# Changing a nanobody against a four helix bundle protein

The target is a four helix bundle protein from a Chloroflexota bacterium.

Target sequence: MYQKALFLYDLTWEDCGHLLKDRRGKEVAAQLIRSVGAISANIEEGYGRGYGKDYAYRLRIAQGEARESRGWYWRGRKLLPAEVLDHRLKLLSEIVAMLVPNIKKQRNYKSK

Starting nanobody, numbered sequentially along the chain: QVQLQESGGGLVQAGGSLRLSCAASGSDFRIIMMGWYRQAPGKLRELVAAITSRGITYYADSVKGRFTISRDNAKNTVYLQMNSLKAEDTAVYYCNAQVPLEGEMRVYWGQGTQVTVSS

Predicted starting complex, target first:
Amino acid sequence: MYQKALFLYDLTWEDCGHLLKDRRGKEVAAQLIRSVGAISANIEEGYGRGYGKDYAYRLRIAQGEARESRGWYWRGRKLLPAEVLDHRLKLLSEIVAMLVPNIKKQRNYKSK
Amino acid sequence: QVQLQESGGGLVQAGGSLRLSCAASGSDFRIIMMGWYRQAPGKLRELVAAITSRGITYYADSVKGRFTISRDNAKNTVYLQMNSLKAEDTAVYYCNAQVPLEGEMRVYWGQGTQVTVSS
């Protein structure tokens, strides 16, 4: 999930360069840089806190950011080729799908 | 405009290895992502592996640890090293590139190369 979030951010950076060419795309770009970047940033911070509920809390924040990022890509849909948009939305769905079971795992973690 | 030329497909025994290559050519362009999709008969085309212009990689879970994507920036070429091949890896493999060109974001596809893994 972390590597996929880094991969996505690299693509989002380029998407934002394209979006900035349209005045309406400026707001979408600003939100995407923040929300997509927050996915990996919250996974990094959660990993640094160790296992269990603290990690689960950060992963839950990362999940929220991934869902928000899908929303911003959708709002900018007319400024991106359909195939590019579909690819980004699928990547975000993959990240969410990996976060859900990891959050549950960490909530139930018991130190041995 | 960009043209993608794939090579390296073929028939291989299960457990074997293949290396796919995809070379991009054309007028001046910058590729932000290159990667490999595959499509088996009766299945949807799926992204297998990709690499960004900064070298960040993606792998589908089904191939992680067995496949390695790499790029040669000087040649605008990506390679897919496929190890420990399984029958389920049998598919047509398509090269894909995403390119900002002439104020647009464009997607290019290669013609496909067949990979067949025999048991």

All structures and binding effects here are predicted by computer, and none is measured at the bench.

## Ala50Met

Does Ala50Met favour binding or disfavour it?

Result: It strongly disfavours predicted binding, so the starting design remains the incumbent. Ala50, in the binder's CDR2 loop, rests against target Phe7. With methionine, no reliable complex emerges, perhaps because there is room for only a small side chain beside that ring.

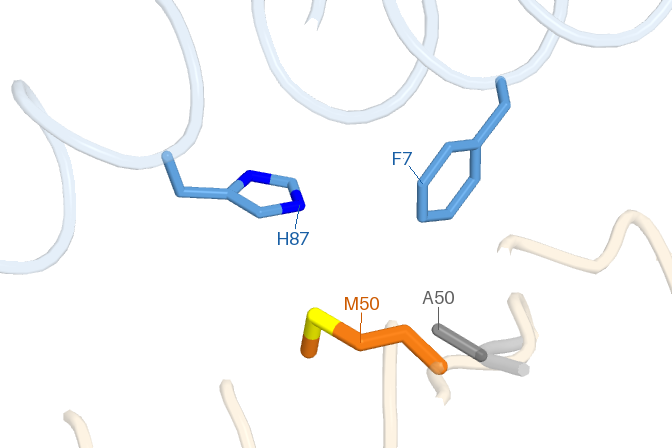
Ala50Met near target Phe7 and His87, with the old side chain gray, the new one orange and target residues blue. Only one of the repeated predictions is pictured each time, with dashes for its possible hydrogen bonds; the discussion ignores those that don't recur across predictions.

## Met105Arg

Is Met105Arg likely to make the binder stickier toward the target?

Result: No, it is predicted to be far less sticky. Met105 in CDR3 lies against target Pro81, and the arginine mutant has no convincing binding position. A charged group probably suits this nonpolar contact poorly.

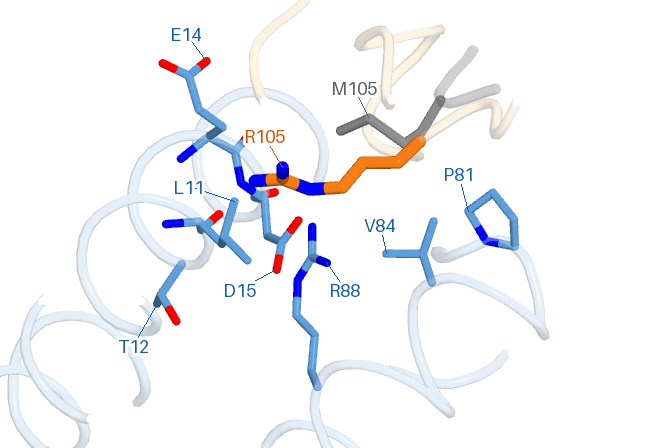
Met105Arg overlaid on the earlier pose, near target Pro81, Val84 and Arg88.

## Arg54His + Thr57Trp

Suppose your budget covers only mutants that improve binding. Does Arg54His + Thr57Trp qualify?

Result: It doesn't; predicted binding is about flat. In CDR2, His54 replaces the salt bridge to target Asp10 with a hydrogen bond. Trp57 keeps the backbone hydrogen bond to target Gln3 but trades threonine's additional hydrogen bond for packing. Both partners stay engaged, which may explain the tie. The incumbent stays.

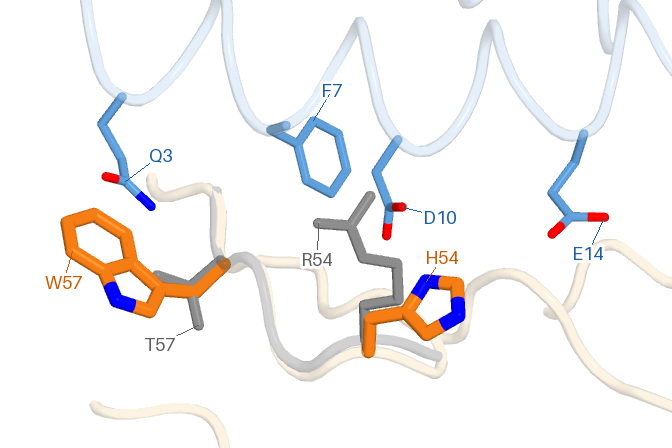
Arg54His + Thr57Trp with target Gln3, Phe7, Asp10 and Glu14.

## Glu104Leu

Would Glu104Leu be preferred over the incumbent for engaging the target?

Result: No, the incumbent is predicted to bind better. Either residue at this CDR3 position only grazes target His18, so the contacts do not explain the loss.

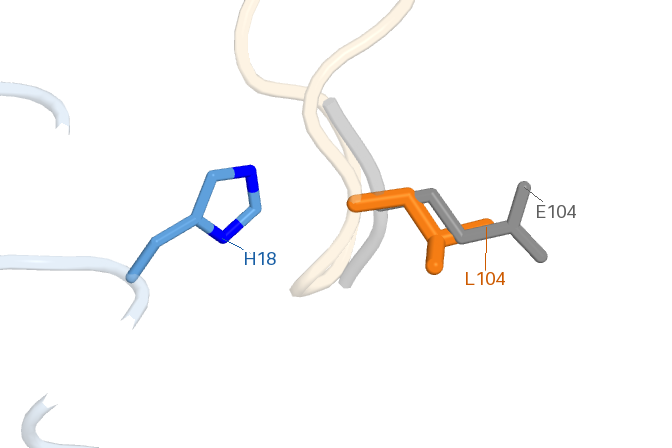
Glu104Leu beside target His18.

## Thr52Tyr + Ile56Gln

Is complex formation favoured or disfavoured by Thr52Tyr + Ile56Gln?

Result: Heavily disfavoured, in the prediction. In CDR2, Thr52 nestles among target Phe7, Asp10 and Leu11 and hydrogen bonds to Asp10, while Ile56 covers target Leu6, Phe7 and Asp10. The mutant cannot be placed with confidence. Tyrosine's bulk, glutamine's polarity or both could be responsible.

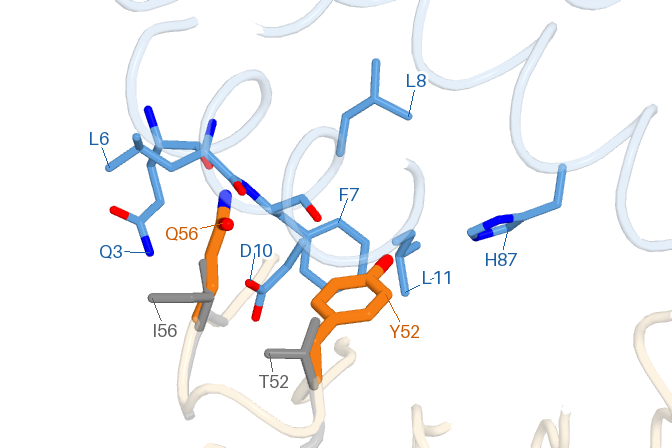
Thr52Tyr + Ile56Gln overlaid on the earlier pose, near target Leu6, Phe7, Asp10 and Leu11.

## Thr52Asn

What is the net effect on binding when the incumbent takes Thr52Asn?

Result: A net loss in computed binding. Asparagine preserves the hydrogen bond to target Asp10 and the packing against Phe7 and Asp10, but loses target Leu11. This suggests that threonine's methyl group matters alongside its hydroxyl.

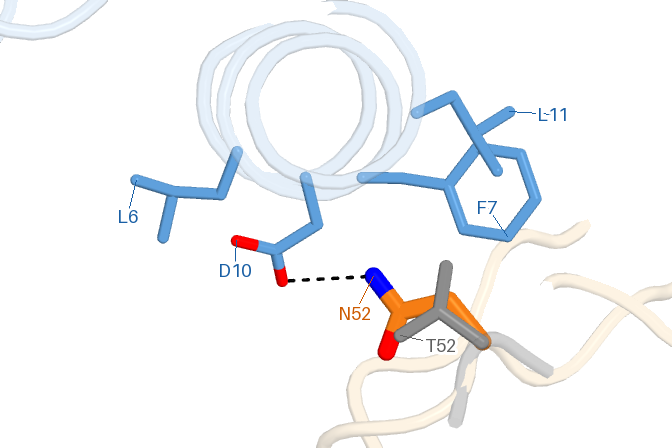
Thr52Asn among target Leu6, Phe7, Asp10 and Leu11.

## Asp28Ile

Does Asp28Ile favour binding or disfavour it?

Result: Neither, the prediction suggests, and the change is left behind. This CDR1 position makes no lasting contact with the target before or after, which may be why exchanging a charge for a hydrophobic group matters little.

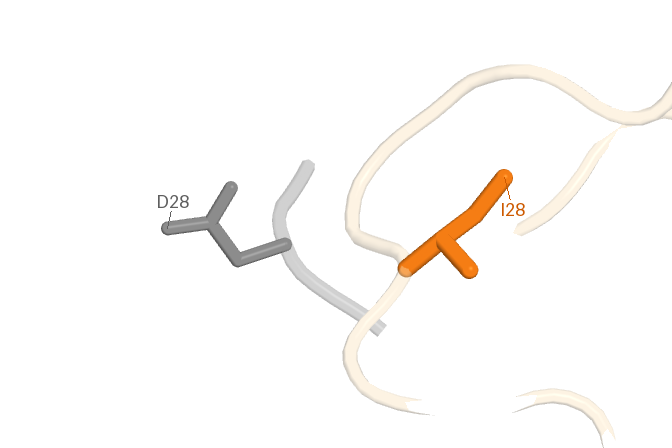
Asp28Ile, with no target residue close enough to draw.

## Thr52Lys

Is Thr52Lys likely to make the binder stickier?

Result: No, it is expected to be much less sticky. Threonine's fit against target Phe7, Asp10 and Leu11 gives way to an uncertain complex. Lysine could in principle pair with Asp10, but it is probably too long for this spot.

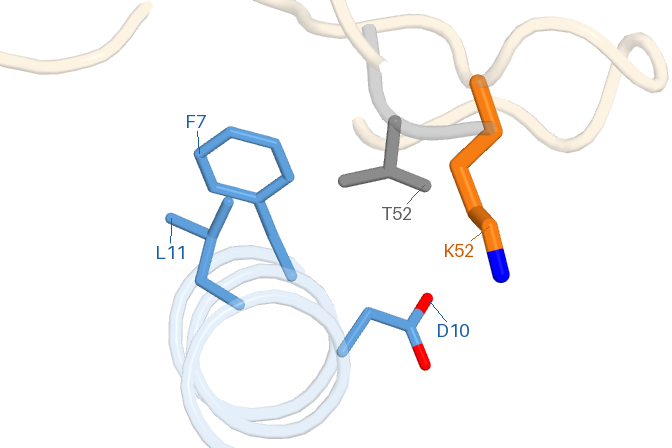
Thr52Lys with target Phe7, Asp10 and Leu11.

## Val107Asn

If only better binders earn a place in your budget, does Val107Asn qualify?

Result: It doesn't; modelled binding goes down. Val107 in CDR3 leans on target Glu83, which asparagine hardly reaches. Elsewhere, binder Tyr58 loses its packing against target Glu94. Valine may suit the carbon stem of Glu83 better than a polar amide does.

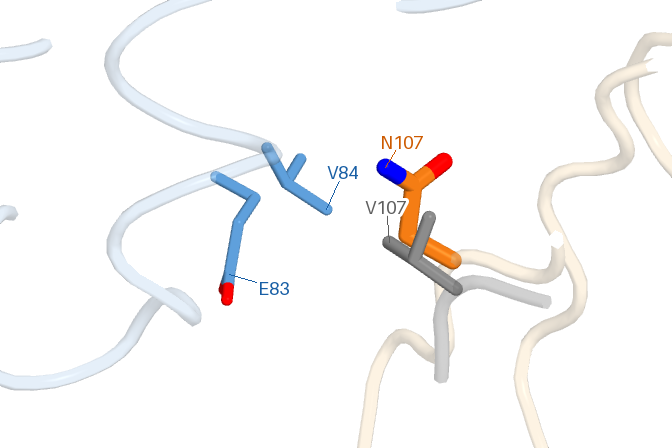
Val107Asn beside target Glu83 and Val84.

## Ile32Val + Ile51Glu

Would Ile32Val + Ile51Glu be preferred over the incumbent?

Result: No; neither design is predicted to bind better. In CDR1, valine retains isoleucine's contact with target Glu14, while position 51 in CDR2 only brushes target Phe7 either way. Binder framework residue Tyr37 gains a hydrogen bond to target His87, with no evident net benefit.

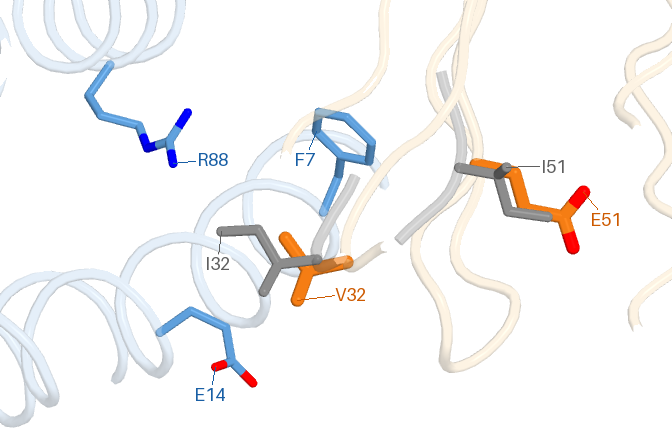
Ile32Val + Ile51Glu with target Phe7, Glu14 and Arg88.

## Met33Ile

Is complex formation favoured or disfavoured by Met33Ile?

Result: It is predicted to be sharply disfavoured. Met33 in CDR1 lies across target Phe7 and Leu11, and isoleucine yields no dependable bound arrangement. Both are hydrophobic, so shape is the likely issue: methionine is slender and flexible, whereas isoleucine branches next to the backbone.

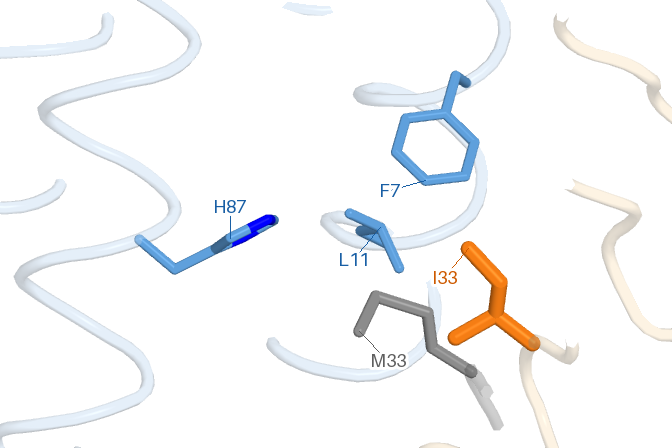
Met33Ile near target Phe7, Leu11 and His87.

## Tyr59Asn

What is the net effect of Tyr59Asn on binding?

Result: Essentially none is predicted, so the starting design is still the incumbent. Both side chains at this CDR2 position merely skim target Lys4, suggesting that the ring contributes little to the interface.

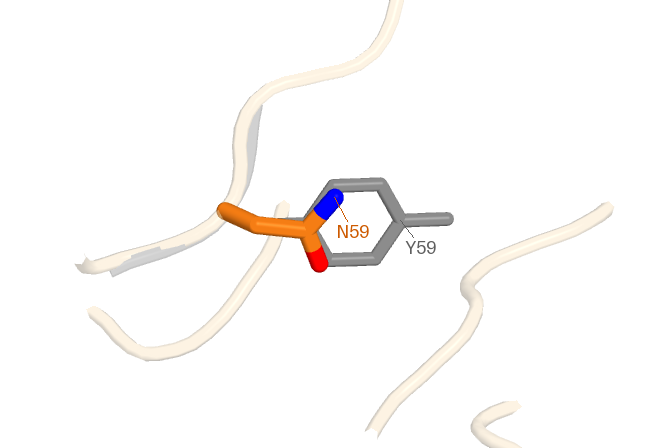
Tyr59Asn, with no target residue near enough to show.

## Arg54Ser + Gly103Ser

Does Arg54Ser + Gly103Ser favour binding or disfavour it?

Result: It favours predicted binding, and this mutant becomes the incumbent. Ser54 hydrogen bonds to target Asp10 in place of arginine's salt bridge and packing. In CDR3, Gly103 lightly touches target His18 and Lys21, and Ser103 only His18, while neighbouring Glu102 gains a backbone hydrogen bond to target Lys21. A short serine may satisfy Asp10 with less loss of freedom, or CDR3 may settle better. This mutant alone cannot separate the changes.

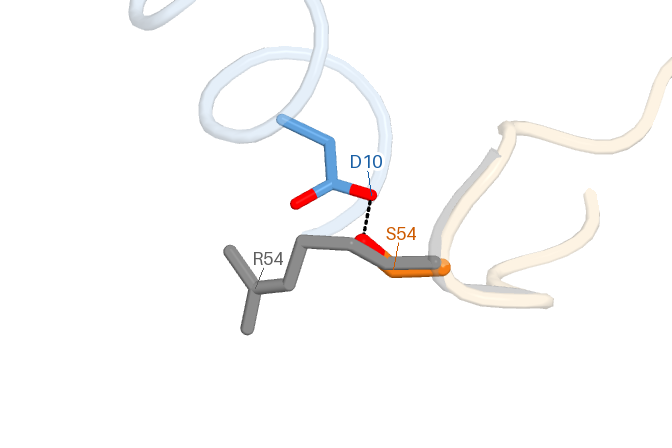
Arg54Ser beside target Asp10.

## Tyr58Asp

Is Tyr58Asp likely to make the binder stickier toward the target?

Result: Yes, it is predicted to be stickier, and the change joins the incumbent. Tyr58 in CDR2 spreads over target Lys4, Phe7, Leu91 and Glu94 and hydrogen bonds to Glu94. Aspartate keeps the Phe7 contact and forms a salt bridge to Lys4, which binder Asp61 gives up. Binder Met33 also gains contact with target His87. The new pairing and packing may outweigh both the lost ring and the nearby negative charge of Glu94.

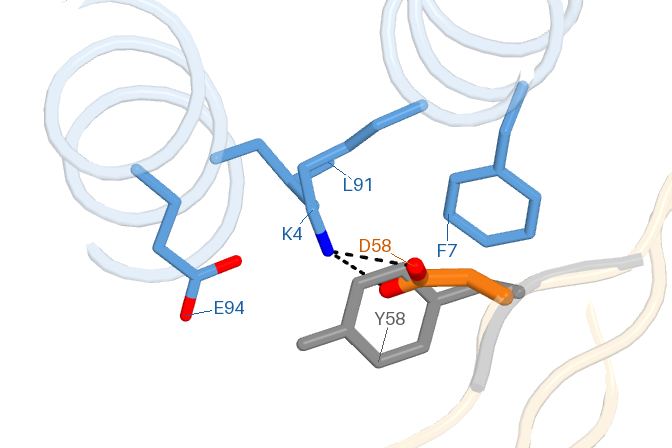
Tyr58Asp among target Lys4, Phe7, Leu91 and Glu94.

## Pro100Thr

Your budget is reserved for improved binding. Does Pro100Thr qualify?

Result: It qualifies; computed binding goes up, and the change is carried forward. Neither residue at this CDR3 position steadily touches the target, but the backbone hydrogen bond to target Lys21 moves from binder Glu102 to Ser103. The benefit is probably indirect, since removing proline's rigid ring could let the loop rearrange.

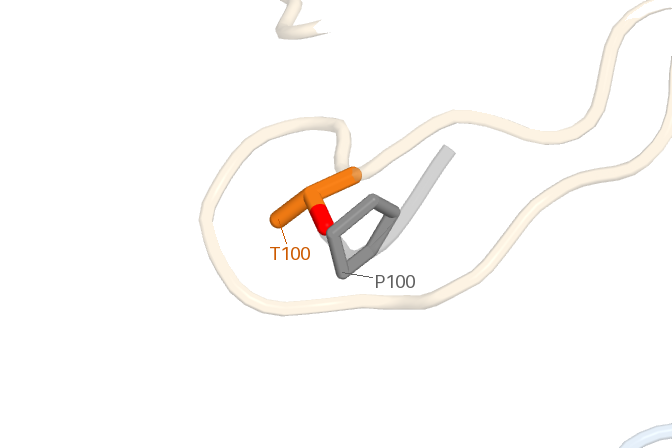
Pro100Thr, with no target residue within drawing range.

## Met33Lys

Would Met33Lys be preferred over the incumbent for engaging the target?

Result: No, the incumbent is expected to bind far better. Binder Met33 now sits against target Leu11 and His87, and lysine leaves the binding position unresolved. Lysine is also long and flexible, but burying its charge here is probably costly.

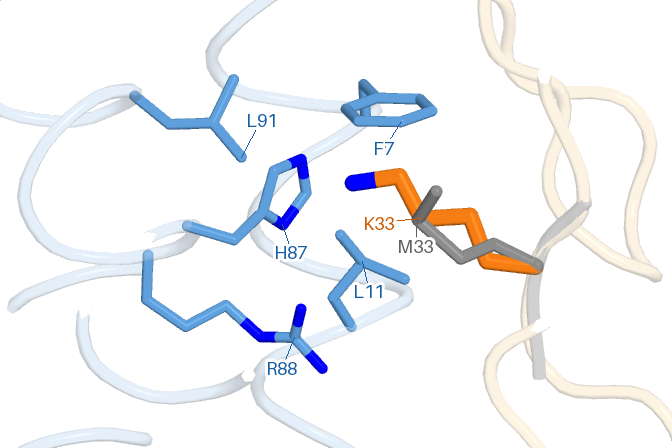
Met33Lys overlaid on the earlier pose, near target Phe7, Leu11, His87 and Arg88.

## Glu104Gln

Is complex formation favoured or disfavoured by Glu104Gln?

Result: Neither; predicted formation is about the same, and the incumbent stands. Binder Glu104 by now forms a salt bridge with target Lys21, whereas glutamine only grazes target His18. That bridge apparently adds little, as is common for charge pairs exposed to water.

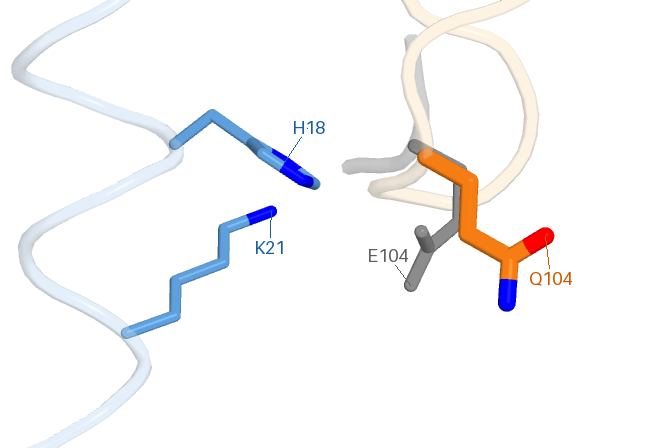
Glu104Gln with target His18 and Lys21.

## Ser103Gly

What is the net effect on binding when the incumbent takes Ser103Gly?

Result: No clear effect is computed, so serine stays. Glycine makes the same backbone hydrogen bond to target Lys21, which requires no side chain. This reversal hints that Arg54Ser supplies the gain in the earlier pair, although the binder has changed since then.

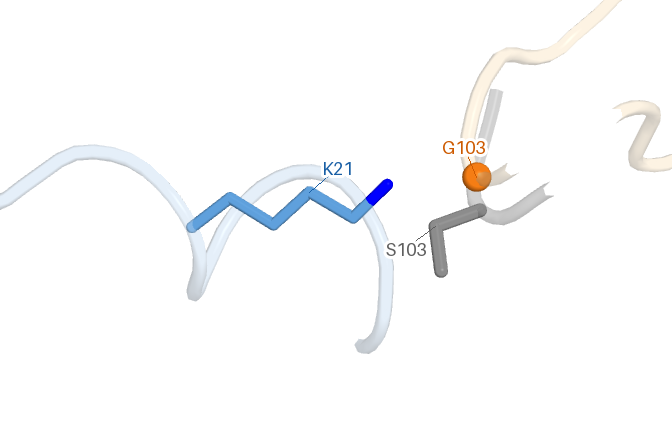
Ser103Gly beside target Lys21.

## Thr52Lys in the updated incumbent

With Ser54, Asp58, Thr100 and Ser103 in the binder, does Thr52Lys favour binding or disfavour it?

Result: It again greatly disfavours predicted binding and is dropped. Thr52 still touches target Phe7, Asp10 and Leu11 and hydrogen bonds to Asp10, while lysine gives no trustworthy complex. Removing nearby Arg54 from the binder does not rescue it, which points to poor fit more than repulsion within the loop.

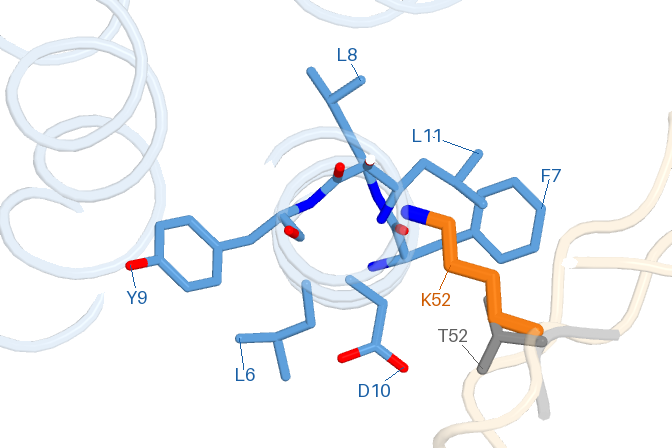
Thr52Lys overlaid on the earlier pose, near target Phe7, Asp10 and Leu11.

## The resulting design

The best design overall carries Arg54Ser + Tyr58Asp + Pro100Thr + Gly103Ser. It is predicted to bind far better than the starting nanobody, with a confidently modelled interface.

Final sequence: QVQLQESGGGLVQAGGSLRLSCAASGSDFRIIMMGWYRQAPGKLRELVAAITSSGITDYADSVKGRFTISRDNAKNTVYLQMNSLKAEDTAVYYCNAQVTLESEMRVYWGQGTQVTVSS

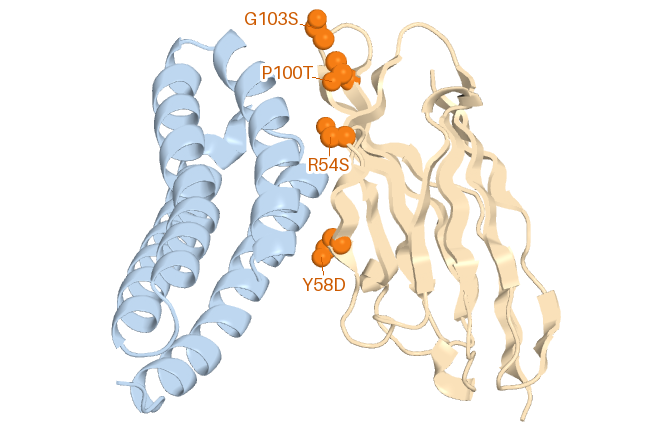
The final complex, with the target pale blue, the binder pale orange and side chains that differ from the start as orange spheres.

## What this target wants

The predictions favour a close fit around target Phe7, Asp10 and Leu11. On the binder, that means a small residue at 50, flexible and uncharged methionine at 33, and threonine at 52 to combine packing with a hydrogen bond. Hydrophobic Ile56 covers the same helix, though it is never changed alone. Nearby, the predictions favour short polar side chains: aspartate at 58 for target Lys4 and, less certainly, serine at 54 for target Asp10.

In CDR3, they favour nonpolar Met105 against target His18, Pro81 and Val84, valine at 107 against target Glu83, and threonine over proline at 100, with the loop's backbone reaching target Lys21. Binder Arg30, Gln98 and Trp109 add polar contacts to target Glu14, Arg88 and Glu83 respectively, but their importance is untested.

The changes to avoid, on these predictions, are larger side chains at 50 or 52, branching or positive charge at 33, arginine at 105, asparagine at 107 and leucine at 104, where glutamate and glutamine serve about equally well.